Interviewer: The site has a tyrosine exposed on a strand, near a run of arginines. It belongs to the peptidoglycan-binding protein CsiV from Marinobacterium, and the binder is a 92-residue minibinder.

The target sequence is MITRFNALLAALLMACAFSAQAAQGDYTVEVLIFSQSGYGDGAAPYELMDANSPPPAIAESSQPSPYNGLPFSQLESLPRDRFQLGDDAARLRREGYQILWHGGWYQNVSTGRNPYVRIQSGDGRVDGVIKVDRGRYLHFKPDLLLSRSAAAETASPRYRFKQSRRMRSEQLHYLDHPHFGMLVIINPLR

The starting binder is DFEALLARVLELAERDGGEEFAEIVAENVRRGSRPKSPEELAEKARDYIANELENFLAAHPDLAARPGELTDEELRVILADIPFKALRAARI

In silico complex, binder last:
Amino acid sequence: MITRFNALLAALLMACAFSAQAAQGDYTVEVLIFSQSGYGDGAAPYELMDANSPPPAIAESSQPSPYNGLPFSQLESLPRDRFQLGDDAARLRREGYQILWHGGWYQNVSTGRNPYVRIQSGDGRVDGVIKVDRGRYLHFKPDLLLSRSAAAETASPRYRFKQSRRMRSEQLHYLDHPHFGMLVIINPLR
Amino acid sequence: DFEALLARVLELAERDGGEEFAEIVAENVRRGSRPKSPEELAEKARDYIANELENFLAAHPDLAARPGELTDEELRVILADIPFKALRAARI
Repeated sequence: MITRFNALLAALLMACAFSAQAAQGDYTVEVLIFSQSGYGDGAAPYELMDANSPPPAIAESSQPSPYNGLPFSQLESLPRDRFQLGDDAARLRREGYQILWHGGWYQNVSTGRNPYVRIQSGDGRVDGVIKVDRGRYLHFKPDLLLSRSAAAETASPRYRFKQSRRMRSEQLHYLDHPHFGMLVIINPLR
Repeated sequence: DFEALLARVLELAERDGGEEFAEIVAENVRRGSRPKSPEELAEKARDYIANELENFLAAHPDLAARPGELTDEELRVILADIPFKALRAARI
């Protein structure tokens, strides 16, 4: 029990003095967006914290700030044989989740300004932008309108998925939402 | 300060979290970065925990305003959130 855990924790404490910086410049970004059946308010929220209310649905006619992102077609897309989340997508499908969008791209992530990348699914369930910034750390900033159903002929509720998460490169991150989920991994190319 | 809070979180994780906490975080790290040594695994795991603590505090500004005054129970909520997110990532 204690020996392996203590060794890991002791190494964790020692490692705080030795930061290895990821290579600056080029990165790959891979994003997997899926719908959930709704896990109720209690699956992720903790009773001791009052800040975990799910965001309200956005009326169909509402829009966040203008979507003026760089069209995805202008980016070099990550080829499928380089996906790290392909098996996760297959598992999600087997377990009854719907994959709303799964893709990736190559991006130079500067310490200055970075573009918003436009993300749109063919069935209209995903529309919005993602920004990847870098200061001392990478920040992943989705601002998406998501639907649980294809909205071609009906007024389906849309939910705003807007977050800002500090990311560690080469680590798998999960962004939570009561009705959706997002897996993200960002890797340096060098 | 943040480092003192992180040290308390790690200490409480050792005391209450046990082998399961460490293994969940290690599995998440192995899936993402494929560390080459036990030392690299430990560094990446600490980075993951520190990063999740920062994100948790950003989402809970009332707690972020008083890091030295957080109770052990509030720290246990933080400890539950970290492996929950790691487990979701590793198992999906």

Designer: That is target Tyr174, and the arginines are Arg165, Arg166 and Arg168. Every structure and binding effect here is computed, not measured. Each step makes replacements in the parent sequence, the best binder so far, and is compared with it.

Interviewer: Binder His60, in a loop, and Asp81, in helix 5, make no steady target contact. Good or bad for binding: H60K with D81N?

Designer: Bad, by prediction. No reliable pose emerges, and the contacts don't explain why.

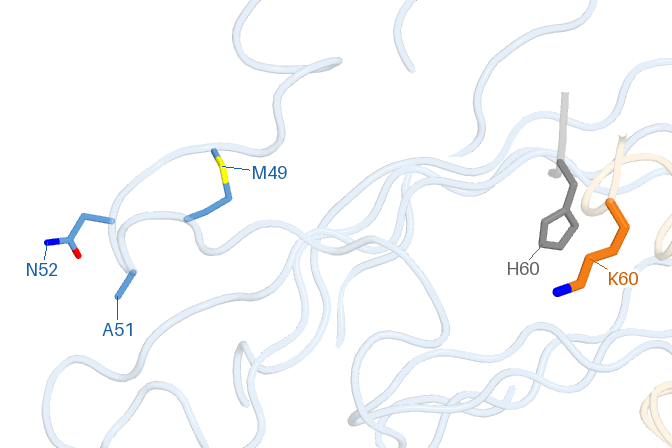
H60K near target Met49, Ala51 and Asn52, with the old side chain gray, the new one orange and target residues blue. In every panel, a dashed line is a polar contact in that particular model; the text counts only contacts that most of the models share.

Interviewer: Do E14K, A45F, N51S and R88N make a weaker binder? Glu14 and Ala45 have no steady contact. Asn51, in helix 3, hydrogen-bonds to target Arg166 and rests against Arg168, while Arg88, in helix 5, hydrogen-bonds to target Gln36 and Tyr174.

Designer: Yes, a weaker binder is predicted, with no dependable pose. Shorter side chains at 51 and 88 may not reach their partners, but the replacements can't be judged separately.

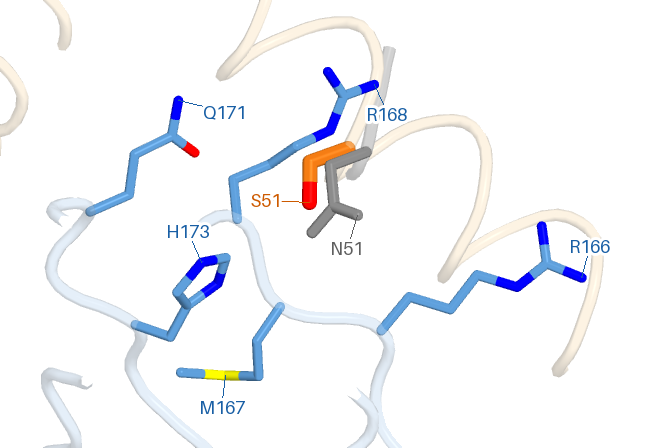
N51S with target Arg166, Met167 and Arg168.

Interviewer: In helix 2, Ala22 has no steady contact and Asn28 hydrogen-bonds to the backbone of target Leu172. How do A22V and N28H affect recognition?

Designer: Predicted recognition suffers, and the binder's placement becomes uncertain. Histidine may fit that backbone poorly, or valine may disturb the helix.

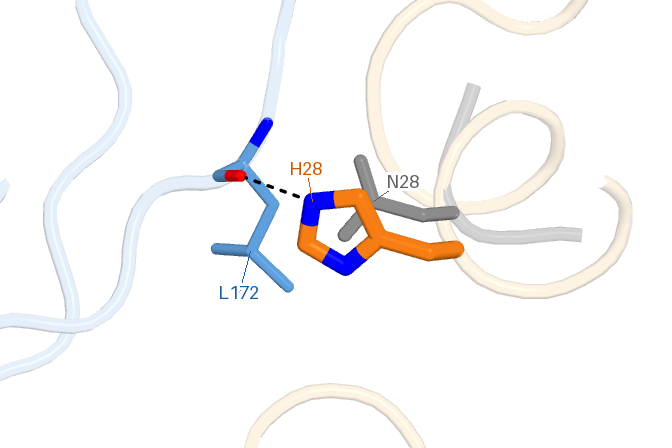
N28H with target Leu172.

Interviewer: Glu52, in helix 3, forms a salt bridge with target Arg165. Good or bad: E52D?

Designer: Bad in the prediction, again without a trustworthy pose. Aspartate keeps the charge but is a carbon shorter, so reach may matter.

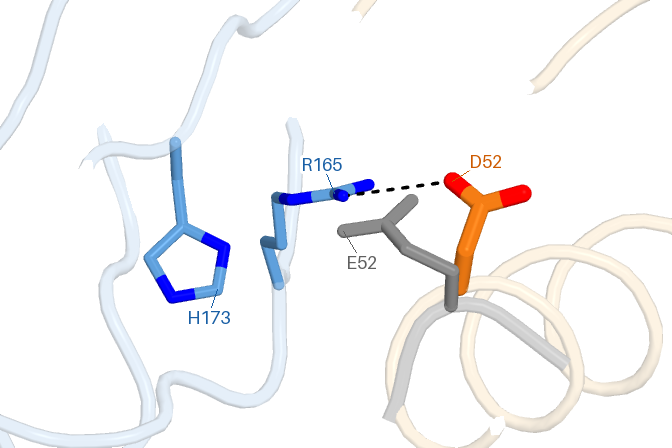
E52D with target Arg165 and His173.

Interviewer: Do A7R, E14R and D16E in helix 1, with A59D in helix 3, weaken binding? None of the old residues steadily touches the target.

Designer: Not weaker; predicted stronger, in fact, and this becomes the parent sequence. The pose shifts, but the new residues make no steady contacts either, leaving the gain unexplained.

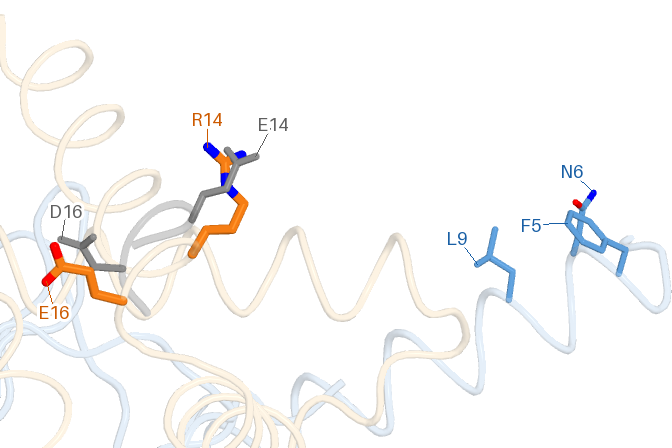
E14R and D16E with target Phe5, Asn6 and Leu9.

Interviewer: Pro83, in helix 5, has no steady contact, and binder Arg91, in the tail, grazes the target's own Arg91. What do P83Q and R91G do to recognition?

Designer: Predicted recognition improves greatly, and both are carried forward. Gln83 makes no steady contact and Gly91 only grazes, but the pose moves. Binder Phe84 now packs against target Tyr174 and binder Arg88 against target Phe34, while binder Glu54 loses its salt bridge to Arg166. Removing proline may steady the helix, and removing arginine may ease repulsion.

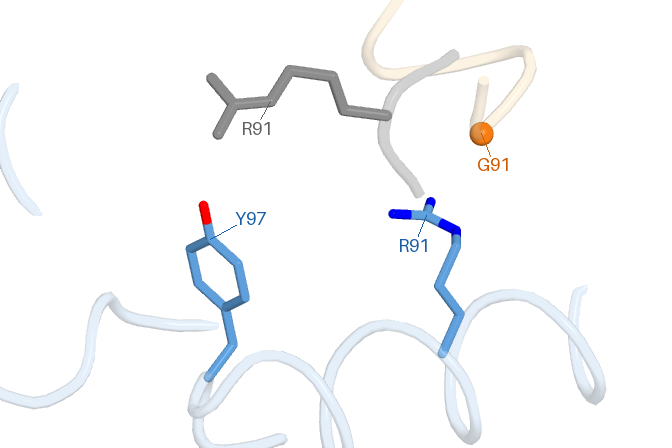
R91G with target Arg91 and Tyr97.

Interviewer: Asp47, in helix 3, packs and forms a salt bridge with target Arg168, and Gly91 brushes target Arg91. Good or bad: D47S with G91S?

Designer: Very bad, as modelled. Ser47 hydrogen-bonds to target Arg168 and Gln171, and Ser91's backbone to target Arg91. But the binder shifts, and its Asn28, Lys44 and Tyr48 lose contacts with target Gln171 and Leu172. Either serine could be responsible.

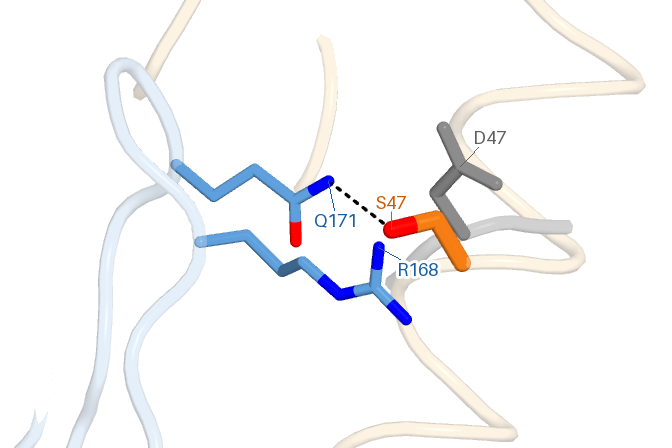
D47S with target Arg168 and Gln171.

Interviewer: Does D47N alone, at that same partner of target Arg168, make a weaker binder?

Designer: Not weaker, just about equivalent by prediction, so the parent sequence stays. Asn47 keeps the packing without the salt bridge, suggesting that the charge is dispensable.

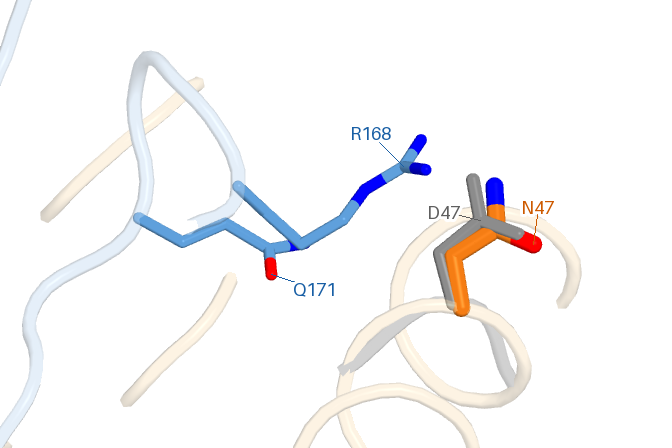
D47N with target Arg168 and Gln171.

Interviewer: Lys85, in helix 5, packs against target Tyr174 and sits near the like charge of Arg165. How does K85T affect recognition?

Designer: Predicted recognition suffers badly. Thr85 hardly reaches Tyr174, and the shifted binder loses contacts with target Gln171 and Leu172. Lysine's long chain probably contributes more against the ring than its charge costs.

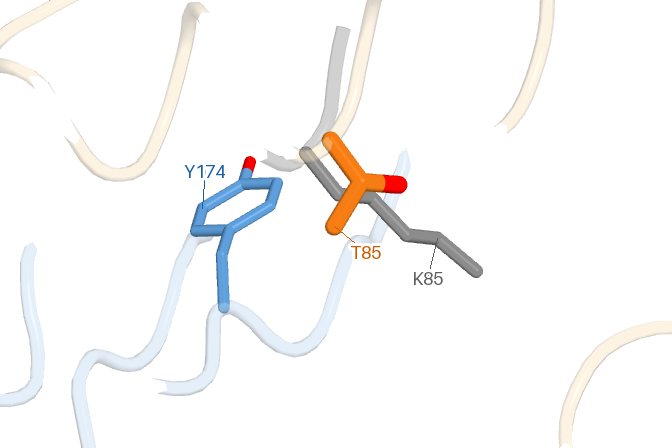
K85T with target Tyr174, the old binder overlaid on the new pose.

Interviewer: Asn28 bonds to the backbone of target Leu172, and Lys85 lies against Tyr174. Good or bad: N28Y with K85M?

Designer: Very bad, the prediction says. Tyr28 keeps the bond and packs on Leu172, and Met85 packs on target Tyr174 and Asp176. Yet the pose moves, breaking backbone hydrogen bonds to target Glu170 and Gln171. A long chain at 85 may not be enough, or the bulky tyrosine may displace the binder.

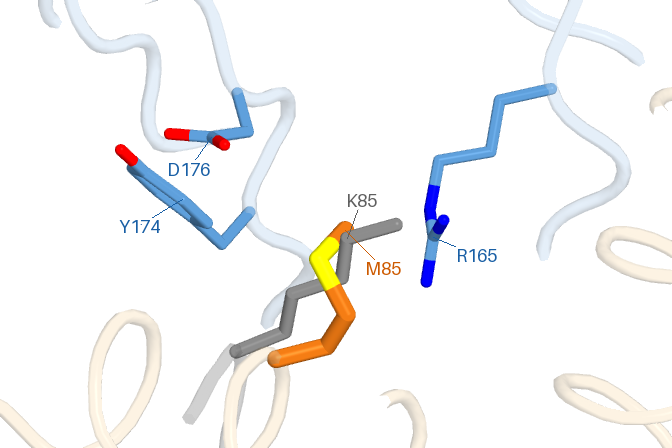
K85M with target Arg165, Tyr174 and Asp176.

Interviewer: Do R31P, E54D, D59F and F84Y weaken binding? Arg31, in helix 2, contacts target Gln84, Asp88 and Leu172. Glu54 rests on target Arg166, Asp59 by now pairs with Arg165, and Phe84 packs against Tyr174 and Asp176.

Designer: Yes, a much weaker binder is expected. Asp54 gains a salt bridge to Arg166, and Phe59 packs on target Gln163 and Arg165. However, Pro31 has no steady contact, Tyr84 only skims its partners, and the shifted pose loses backbone bonds to target Glu170 and Gln171. Proline in a helix is a plausible cause, though not isolated.

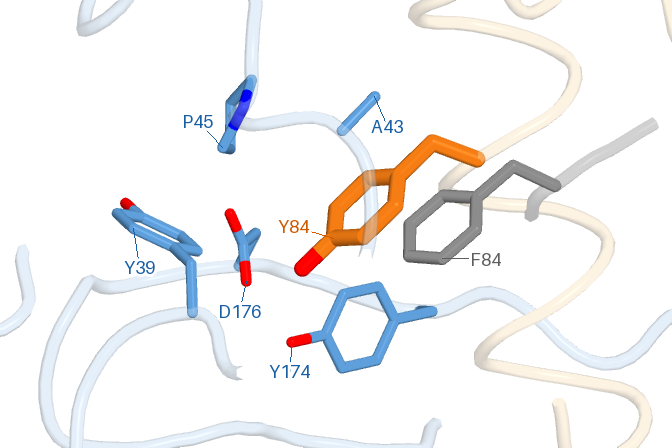
F84Y with target Tyr39, Tyr174 and Asp176.

Interviewer: Ile24, in helix 2, has no steady target contact. What does I24A do to recognition?

Designer: Predicted recognition improves, giving a new parent sequence. Ala24 makes no steady contact either, but binder Asn28 now packs against target Leu172 and pairs with it backbone to backbone. Binder Arg31 adds a backbone bond to target Gln84, while binder Arg88 leaves Phe34. The smaller residue may let helix 2 settle differently.

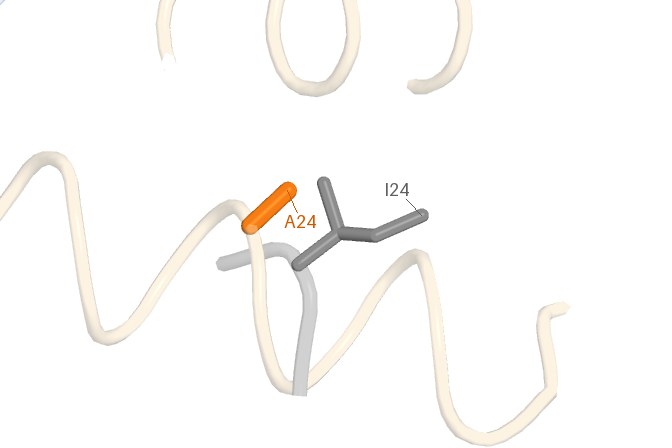
I24A, with no target residue close enough to draw.

Interviewer: Lys44, in helix 3, hydrogen-bonds through its backbone to target Gln171. Good or bad: K44H?

Designer: Neither, by prediction, so it isn't kept. His44 retains that bond and adds side-chain bonds to target Arg168 and Gln171. Binder Ser33, Tyr48 and Asn51 lose bonds to the target backbone, perhaps cancelling the gain.

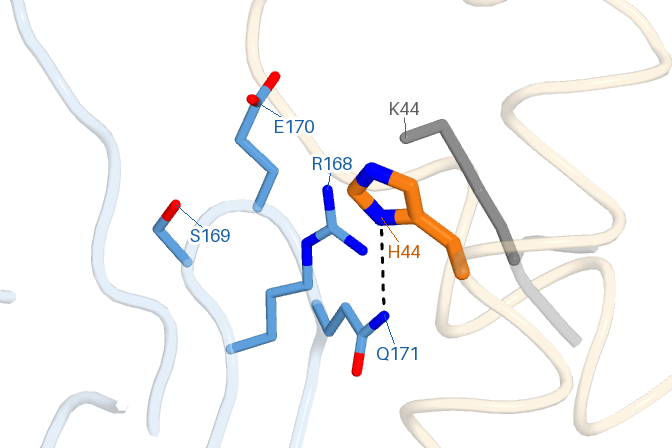
K44H with target Arg168, Glu170 and Gln171.

Interviewer: In helix 5, Arg88 hydrogen-bonds to target Gln36 and Tyr97 and lies on Tyr174, while Ala89 touches Leu172. Do R88H and A89I weaken binding?

Designer: Yes, greatly, in the prediction. His88 keeps Gln36 and Tyr174 but loses Tyr97. Ile89 packs on target Tyr174 and Leu183 instead of Leu172, and binder Asn28 loses its hold on Leu172. Extra bulk at 89 or less reach at 88 could explain it.

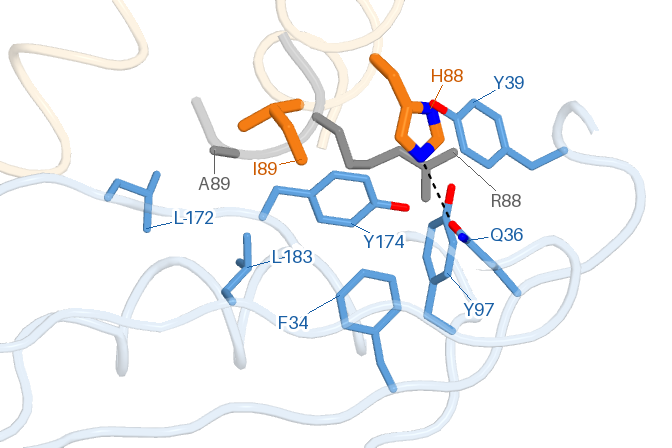
R88H and A89I with target Gln36, Tyr97, Leu172, Tyr174 and Leu183.

Interviewer: How do G32A, D47Q, E54R and D59E affect recognition? Gly32, in a loop, pairs with the backbone of target Glu170, and the acids contact Arg168, Arg166 and Arg165 respectively.

Designer: Predicted recognition suffers. Ala32 and Glu59 preserve their interactions, and Gln47 hydrogen-bonds to Arg168. Arg54 puts a positive charge beside target Arg166, which may contribute, and binder Lys44 and Arg88 lose hydrogen bonds.

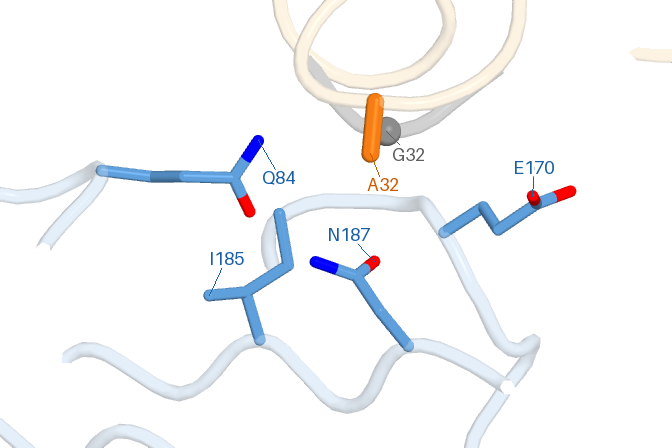
G32A with target Gln84, Glu170, Ile185 and Asn187.

Interviewer: Gly91 just brushes target Arg91. Good or bad: G91R?

Designer: Very bad, as computed, even though the new arginine's backbone bonds to target Arg91 and binder Ile92 gains contacts. This suggests glycine contributed to the earlier gain. Charge repulsion is possible, but the serine variant also fared poorly, albeit alongside D47S, so glycine's smallness or flexibility may matter.

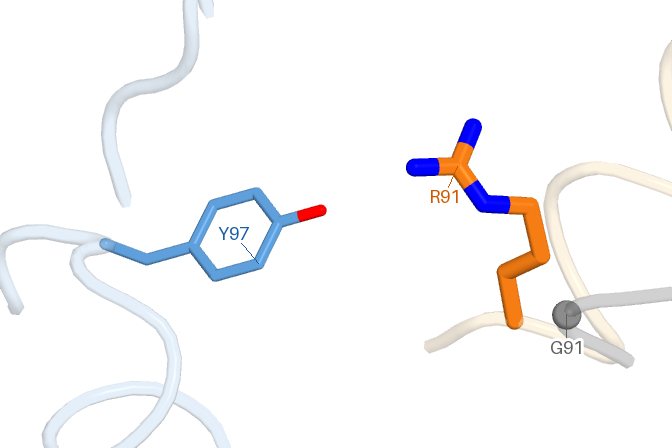
G91R with target Tyr97, the old binder overlaid on the new pose.

Interviewer: Which design is best overall?

Designer: The one carrying A7R, E14R, D16E, I24A, A59D, P83Q and R91G. It is predicted to bind far better than the start, with a confident interface.

Its sequence is DFEALLRRVLELARREGGEEFAEAVAENVRRGSRPKSPEELAEKARDYIANELENFLADHPDLAARPGELTDEELRVILADIQFKALRAAGI

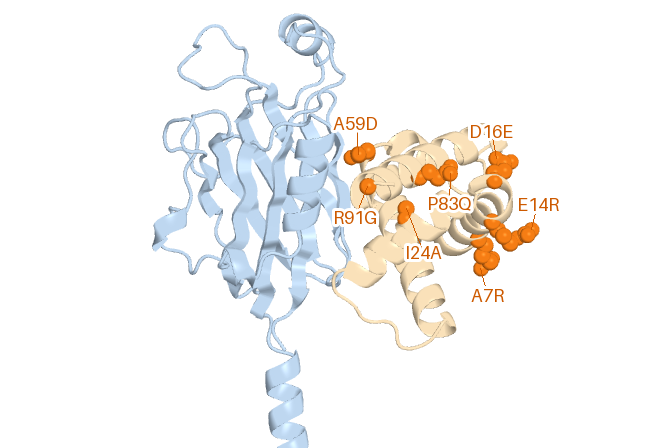
The final complex, with the target pale blue, the binder pale orange and side chains changed from the start as orange spheres.

Interviewer: What does this target want from a binder?

Designer: The predictions favor backbone pairing along target Glu170 to Leu172, through binder Asn28, Gly32, Ser33 and Lys44, with Tyr48 alongside and Arg31 reaching target Asp88. Around target Tyr174 they favor long side chains, Lys85 and Arg88, with small Ala89 nearby and Phe84 against target Asp176.

Facing the target's arginines, they favor polar or acidic residues: aspartate or asparagine at 47, Asn51, Asn55 and Asp59, with the longer glutamate at 52. Alanine suits 24 and glycine suits 91. Avoid shortening 52 or 85 and putting arginine at 91, and be wary of added contacts that come at the expense of the backbone pairing.